# Redesigning a minibinder against a bacterial toxin

The target was a toxin from Gammaproteobacteria.

Target sequence: MNRRYQLRQHAKDDLEQIWLYSAKQWGKAQANRYLSQLFHCLNQLADDPGLGTNREDLRPGYYSFSILQHRVFYLPNDTGIDVIAIIHQRMDVKSTNI

Starting binder: DRLVEDITLIFYIKLKAVAESAREMRIVRRYVAEFDEEARRRNLTEEELMELLDVYDEAFRREIERARQ

The two are predicted to dock like this:
């Protein structure tokens, strides 16, 4: 199946912050592995977008899925998923201005 | 190849996090492009790609250090 995830700019910025935090806490090698694991899971999610939970409470059509210590917010589309944001599980989503 | 695309993105993210100027971003883009080209040419495993990333990261860090002196 030729489905893909795509990252909106906000999601790319989120990944940068995740890498920076992870590298500071656990070192560069672990930060690289964490991002690799996130991408692996994003690829799986793009192949089966229904794995996530509908987040109509935020906006119509939004979905979320927990990956490792983060929650991915996305919109399914014709080619896979459009990743909107990647937020740490403990953050208040209402304050992040998705 | 999706694996190469993902690892190249990790490399870009990690180098962009270090860069502090437009000049340094030009260096980032050059190193990322060179890594991507070599990675695609050599048909490497994931482990080999991470090793290659470390080699490119070290070279990048040396160049940034010289640029800041």
């Amino acid at each position: 199946m030729n489905r893909r995830y795509q990252l909106r700019q906000h999601a790319k910025d989120d990944l940068e912050q995740i890498w920076l935090y992870s590298a500071k806490q656990w070192g560069k090698a672990q930060a690289n592995r964490y991002l690799s694991q996130l991408f692996h899971c994003l690829n799986q999610l793009a192949d089966d977008p229904g794995l996530g939970t509908n987040r109509e409470d935020l906006r119509p059509g939004y979905y979320s899925f927990s990956i490792l210590q983060h929650r991915v917010f996305y919109l399914p589309n014709d080619t896979g998923i459009d990743v909107i944001a990647i937020i740490h599980q403990r953050m208040d989503v209402k304050s992040t201005n998705i | 190849d999706r694996l190469v695309e993902d690892i190249t993105l990790i490399f870009y993210i990690k180098l962009k996090a270090v860069a502090e100027s437009a000049r340094e971003m030009r260096i980032v883009r050059r190193y990322v492009a060179e890594f991507d080209e070599e990675a695609r040419r050599r048909n490497l495993t994931e482990e080999e790609l991470m090793e290659l990333l470390d080699v490119y990261d070290e070279a990048f860090r040396r160049e940034i250090e010289r640029a800041r002196q």

All structures and outcomes here were computed: a prediction, not an assay, decided how each variant fared.

Variant 1. The starting binder served as the first template and received R2L+A17H, both in helix 1. R2 sat near the target's similarly charged R4, while A17 rested against target L20. The model suggested that the pair loosened binding. It could not place the variant reliably, so the cause stayed unclear, and the template was kept.

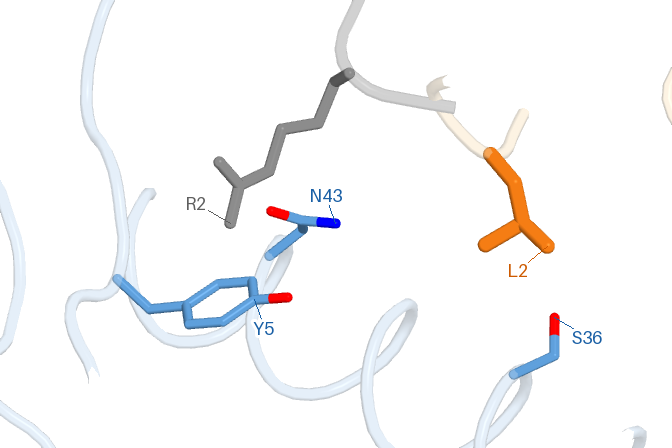
R2L overlaid on the template's pose near target Y5, S36 and N43, with the old side chain gray, the new one orange and target residues blue. Only one of the repeated predictions is pictured each time, with dashes for its possible hydrogen bonds; the text counts only contacts that most of the models share.

Variant 2. I7H+I10H+I13K replaced three isoleucines along helix 1. I7 only grazed target S36, but I10 lay against target N32, L35, S36 and F39, and I13 against target L15, E16 and L35. Once these substitutions were introduced, the predicted interaction weakened. No dependable binding arrangement emerged. Polar side chains plausibly suited this largely greasy surface poorly, though no single substitution could be blamed.

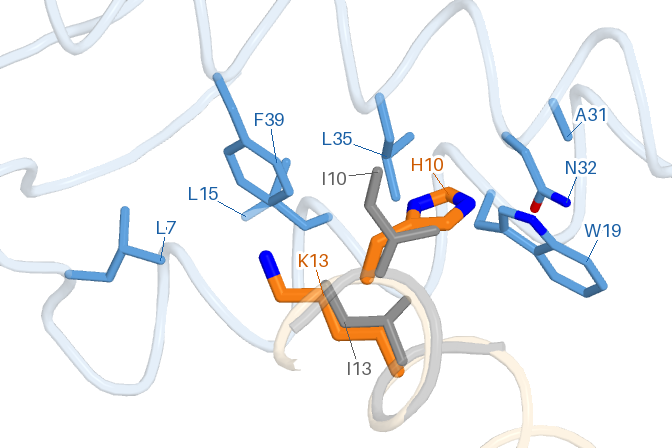
I10H and I13K overlaid on the template's pose, with target residues including L15, W19, L35 and F39.

Variant 3. L9M+K16H changed a leucine that touched target F39 and a lysine that formed a salt bridge with target E16. Predicted affinity decreased relative to the template. The binder's position was uncertain, but histidine is shorter than lysine and mostly uncharged at neutral pH, so losing the charge pair was one possible cost.

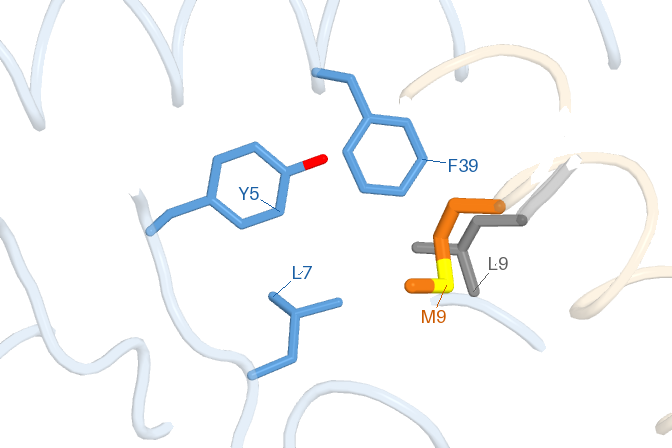
L9M beside target Y5, L7 and F39.

Variant 4. I10T+K14I+K16R altered the binder's contact with the target patch around L35 and F39, the lysine lying against target W19, and the partner of target E16. The combination rendered the binder less potent in the prediction. The model settled on no clear complex. Since arginine preserved the charge at position 16, the smaller, more polar threonine was a reasonable suspect, though it was not tested alone.

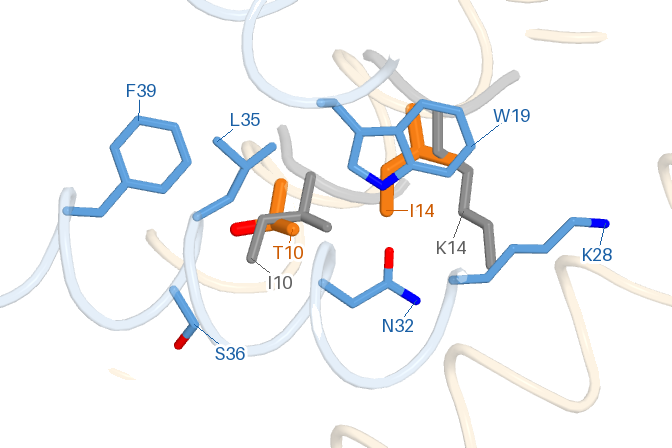
I10T and K14I with target W19, K28, N32, L35, S36 and F39.

Variant 5. I10Y+K16R+E46W revisited binder positions 10 and 16 and reached into helix 3, where E46 made a hydrogen bond to target S36. This variant was dropped, as it was predicted to bind worse. Its contacts could not be read reliably. Two bulky rings may have crowded the interface, and tryptophan could not have accepted a hydrogen bond as glutamate can.

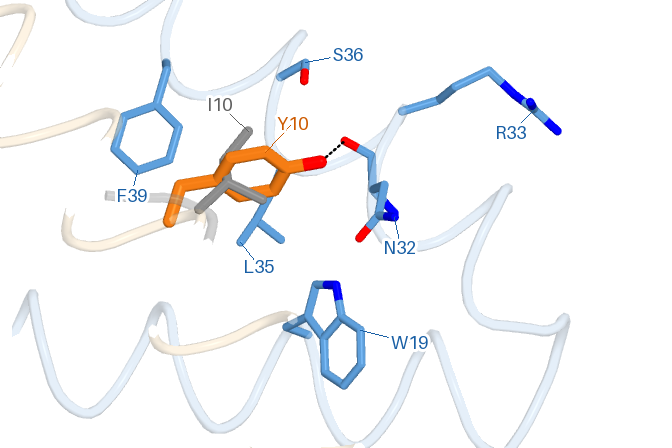
I10Y among target W19, N32, R33, L35, S36 and F39.

Variant 6. K14Q put a neutral amide in place of the helix 1 lysine that lay against target W19. The modeled complex suggested much tighter binding, and this variant became the template. Q14 kept the W19 contact and added a hydrogen bond to target N32, while binder D57 gained a salt bridge with target K28. Binder I13 and A17 lost their packing against target L35 and L20, respectively. Removing a positive charge near target K28 may have eased repulsion and let that lysine pair with D57.

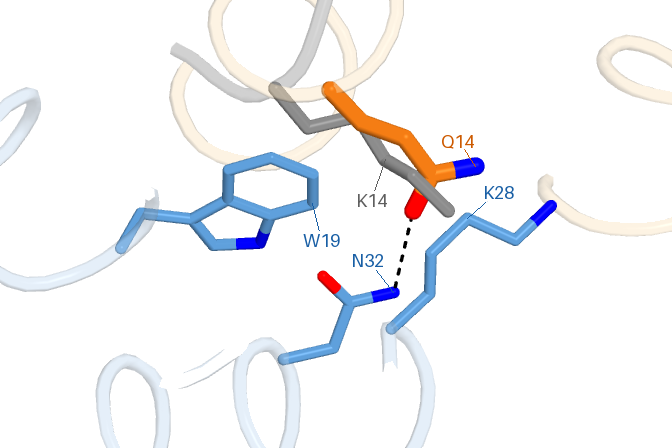
K14Q beside target W19, K28 and N32.

Variant 7. K16Y swapped the lysine that both leaned on target E16 and paired with its charge for an aromatic residue. With the tyrosine in place, the computed interaction weakened sharply. Y16 still touched E16, but the salt bridge was gone. New contacts elsewhere, from binder R2 to the backbone of target R3 and from binder D6 to target Y5, did not compensate. Position 16 apparently needed charge as well as contact.

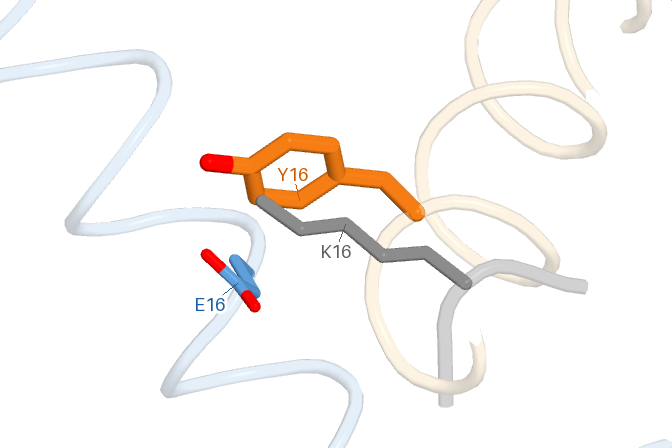
K16Y next to target E16.

Variant 8. Q14R replaced the glutamine that touched target W19 and hydrogen-bonded to target N32. Expected affinity fell far below that of the template. No trustworthy pose was found, but the result fit the idea that a positive side chain here, whether lysine or arginine, was unwelcome near target K28.

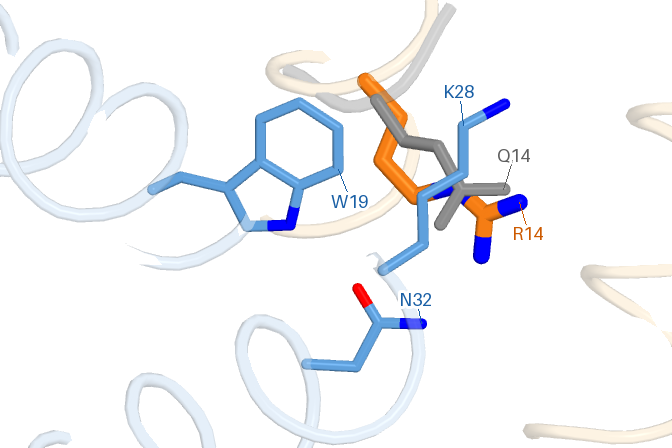
Q14R with target W19, K28 and N32.

Variant 9. I13F+M50F introduced two phenylalanines. In the template, I13 contacted target L15, E16 and W19, while M50 in helix 3 only brushed target N32 and S36. The pair made the binder more potent in the model and was carried forward. F13 retained the isoleucine's contacts and also reached target L35. F50 settled against N32 and S36, and binder I10 lost its contact with S36. The larger side chains probably filled the interface more completely, though this variant could not divide the credit between them.

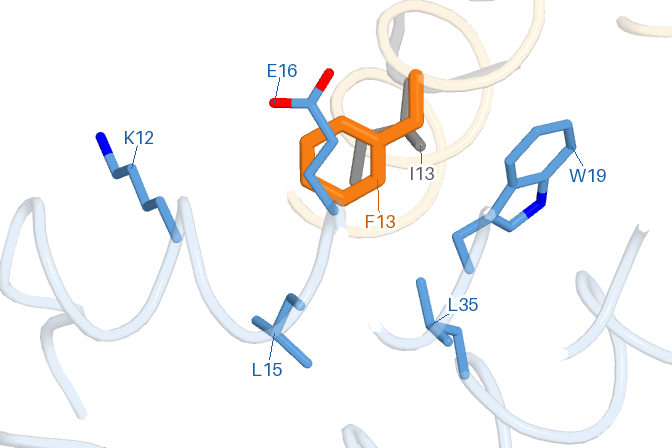
I13F among target K12, L15, E16, W19 and L35.

Variant 10. Q14A trimmed the glutamine, which by now touched target W19 and K28 and hydrogen-bonded to target N32. The prediction showed no real gain or loss, so the template stayed. A14 kept only the W19 contact. The hydrogen bond therefore seemed dispensable, at least in this template, suggesting that K14Q had helped mainly by removing the lysine.

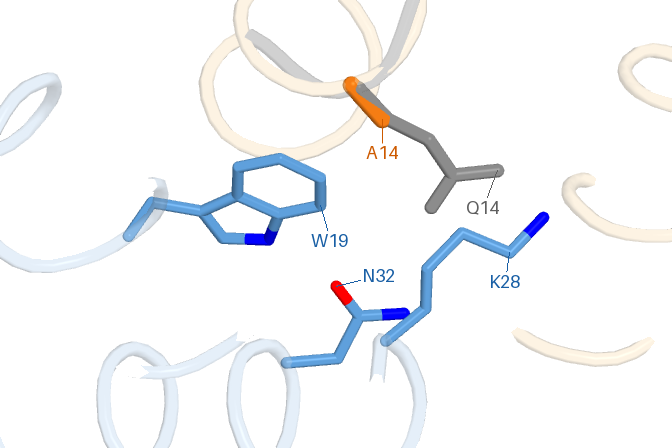
Q14A near target W19, K28 and N32.

Variant 11. F13I+E58R restored isoleucine where the ring had spanned target L15, E16, W19 and L35, and reversed the charge of a helix 3 residue with no lasting target contact. The modeled complex pointed to looser binding. I13 fell short of L35, although binder L9 and I10 regained contact with target F39 and S36, respectively. R58 did not engage the target either. Losing the ring was the likelier cause, but an effect of the charge reversal could not be excluded.

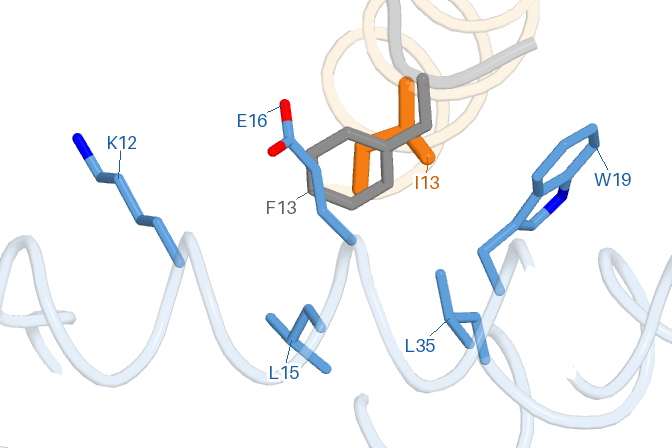
F13I with target K12, L15, E16, W19 and L35.

Variant 12. R2I+F13Q changed that same ring along with R2, which in this template lay against target Y5 and hydrogen-bonded to its side chain and backbone. Once both were introduced, the predicted interaction became far weaker. I2 touched target S36 instead, Q13 reached only target E16, and binder Q14 lost contact with target K28. Giving up both the hydrogen bonds to Y5 and the hydrophobic packing at position 13 probably explained the drop, in unknown proportions.

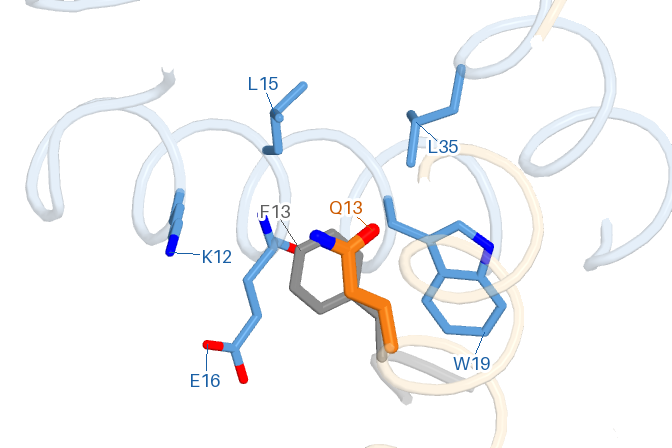
F13Q beside target K12, L15, E16, W19 and L35.

Variant 13. I10S+F13R+K16N ran along the binding face of helix 1. I10 had met target N32, L35 and F39, F13 had covered the patch around target L15 and W19, and K16 had paired with target E16. Computed affinity decreased steeply against the template. The model offered no reliable geometry, but removing two hydrophobic side chains and a salt bridge partner together likely left little to hold the helix in place.

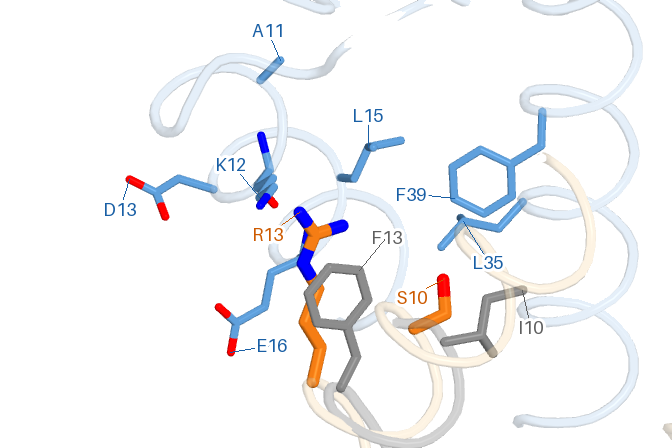
I10S and F13R overlaid on the template's pose, with target residues including L15, E16, L35 and F39.

Variant 14. I10G+F13Q+A17S changed the two binder residues that shared target L35, plus an alanine that only skimmed target W19 and L20. These substitutions were predicted to leave the binder far less potent. Its placement was again unresolved. Glycine offers no side chain and tends to destabilize helices, while glutamine is a polar stand-in for phenylalanine, so both packing and helix stability may have suffered.

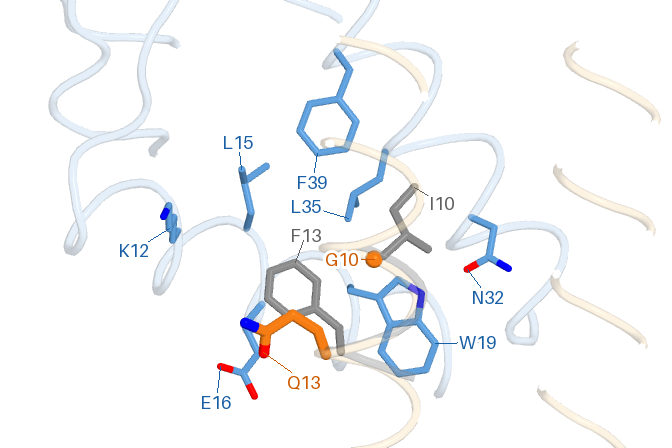
F13Q and I10G overlaid on the template's pose, with target residues including L15, W19, L35 and F39.

Variant 15. E5D+D6E+Q14A shortened one acidic side chain, lengthened its neighbor and trimmed position 14. E5 had no consistent target contact, D6 hydrogen-bonded to target Y5 and touched target F39, and Q14 met target W19, K28 and N32. This one was a keeper: predicted to bind better, it became the template. E6 preserved the aspartate's contacts, nestled against Y5 and added a hydrogen bond to target N43. Binder R2 also bonded to N43, giving up its packing and backbone bond with Y5. D5 stayed unengaged, and A14 touched only W19. Because Q14A alone had been neutral, the longer reach of E6 was the likeliest explanation, although D6E was never isolated.

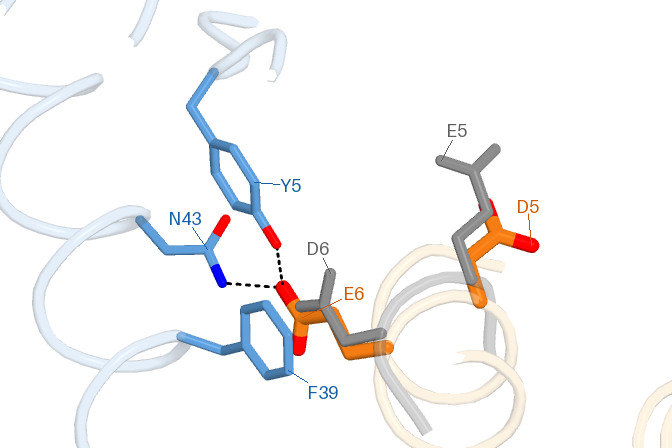
D6E and E5D with target Y5, F39 and N43.

Variant 16. D57Y replaced the helix 3 aspartate that formed a salt bridge with target K28. The modeled complex suggested essentially unchanged binding, and the template was retained. Y57 rested against K28, binder D54 took over the salt bridge, and binder R61 no longer sat close to that lysine's like charge. These adjustments may have offset the loss of the aspartate.

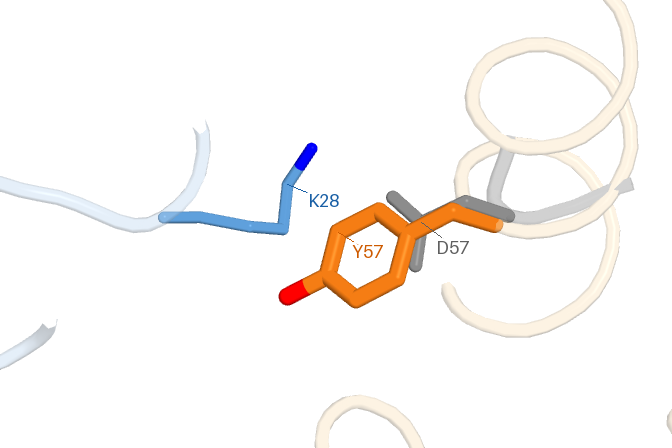
D57Y next to target K28.

The best design was variant 15, which differed from the start by E5D+D6E+I13F+K14A+M50F. It was predicted to bind far better than the starting binder, and its interface was modeled with confidence.

Final binder: DRLVDEITLIFYFALKAVAESAREMRIVRRYVAEFDEEARRRNLTEEELFELLDVYDEAFRREIERARQ

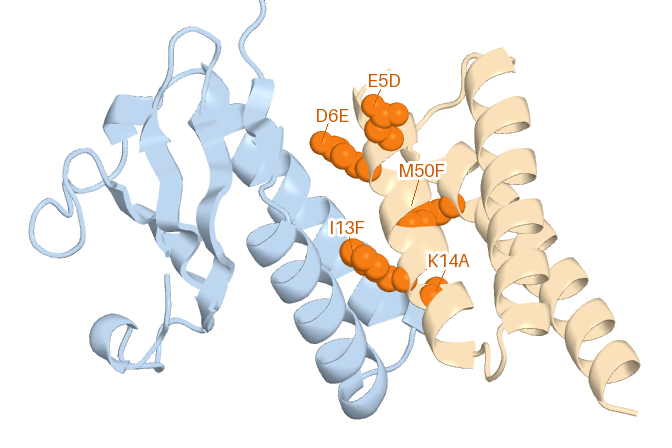
The whole final complex, with the target pale blue, the binder pale orange and the side chains that differ from the start as orange spheres.

For this target, the predictions favored a hydrophobic center on helix 1, with binder I10 against target L35 and F39, and an aromatic F13 spanning target L15, W19 and L35. Polar contacts flanked it. At one end, binder R2 and E6 hydrogen-bonded to target N43, with E6 also holding target Y5. At the other, a positive K16 paired with target E16. Binder position 14, against target W19, did best with a neutral glutamine or alanine.

Helix 3 added support, with F50 against target N32 and S36, E46 hydrogen-bonded to S36, and an acidic partner for target K28, a role that either D57 or D54 appeared able to fill. The predictions argued against a positive charge at binder position 14 and against giving up the one at position 16. Every variant with a small or polar residue at position 10 or 13 also fared worse, though always in the company of other substitutions.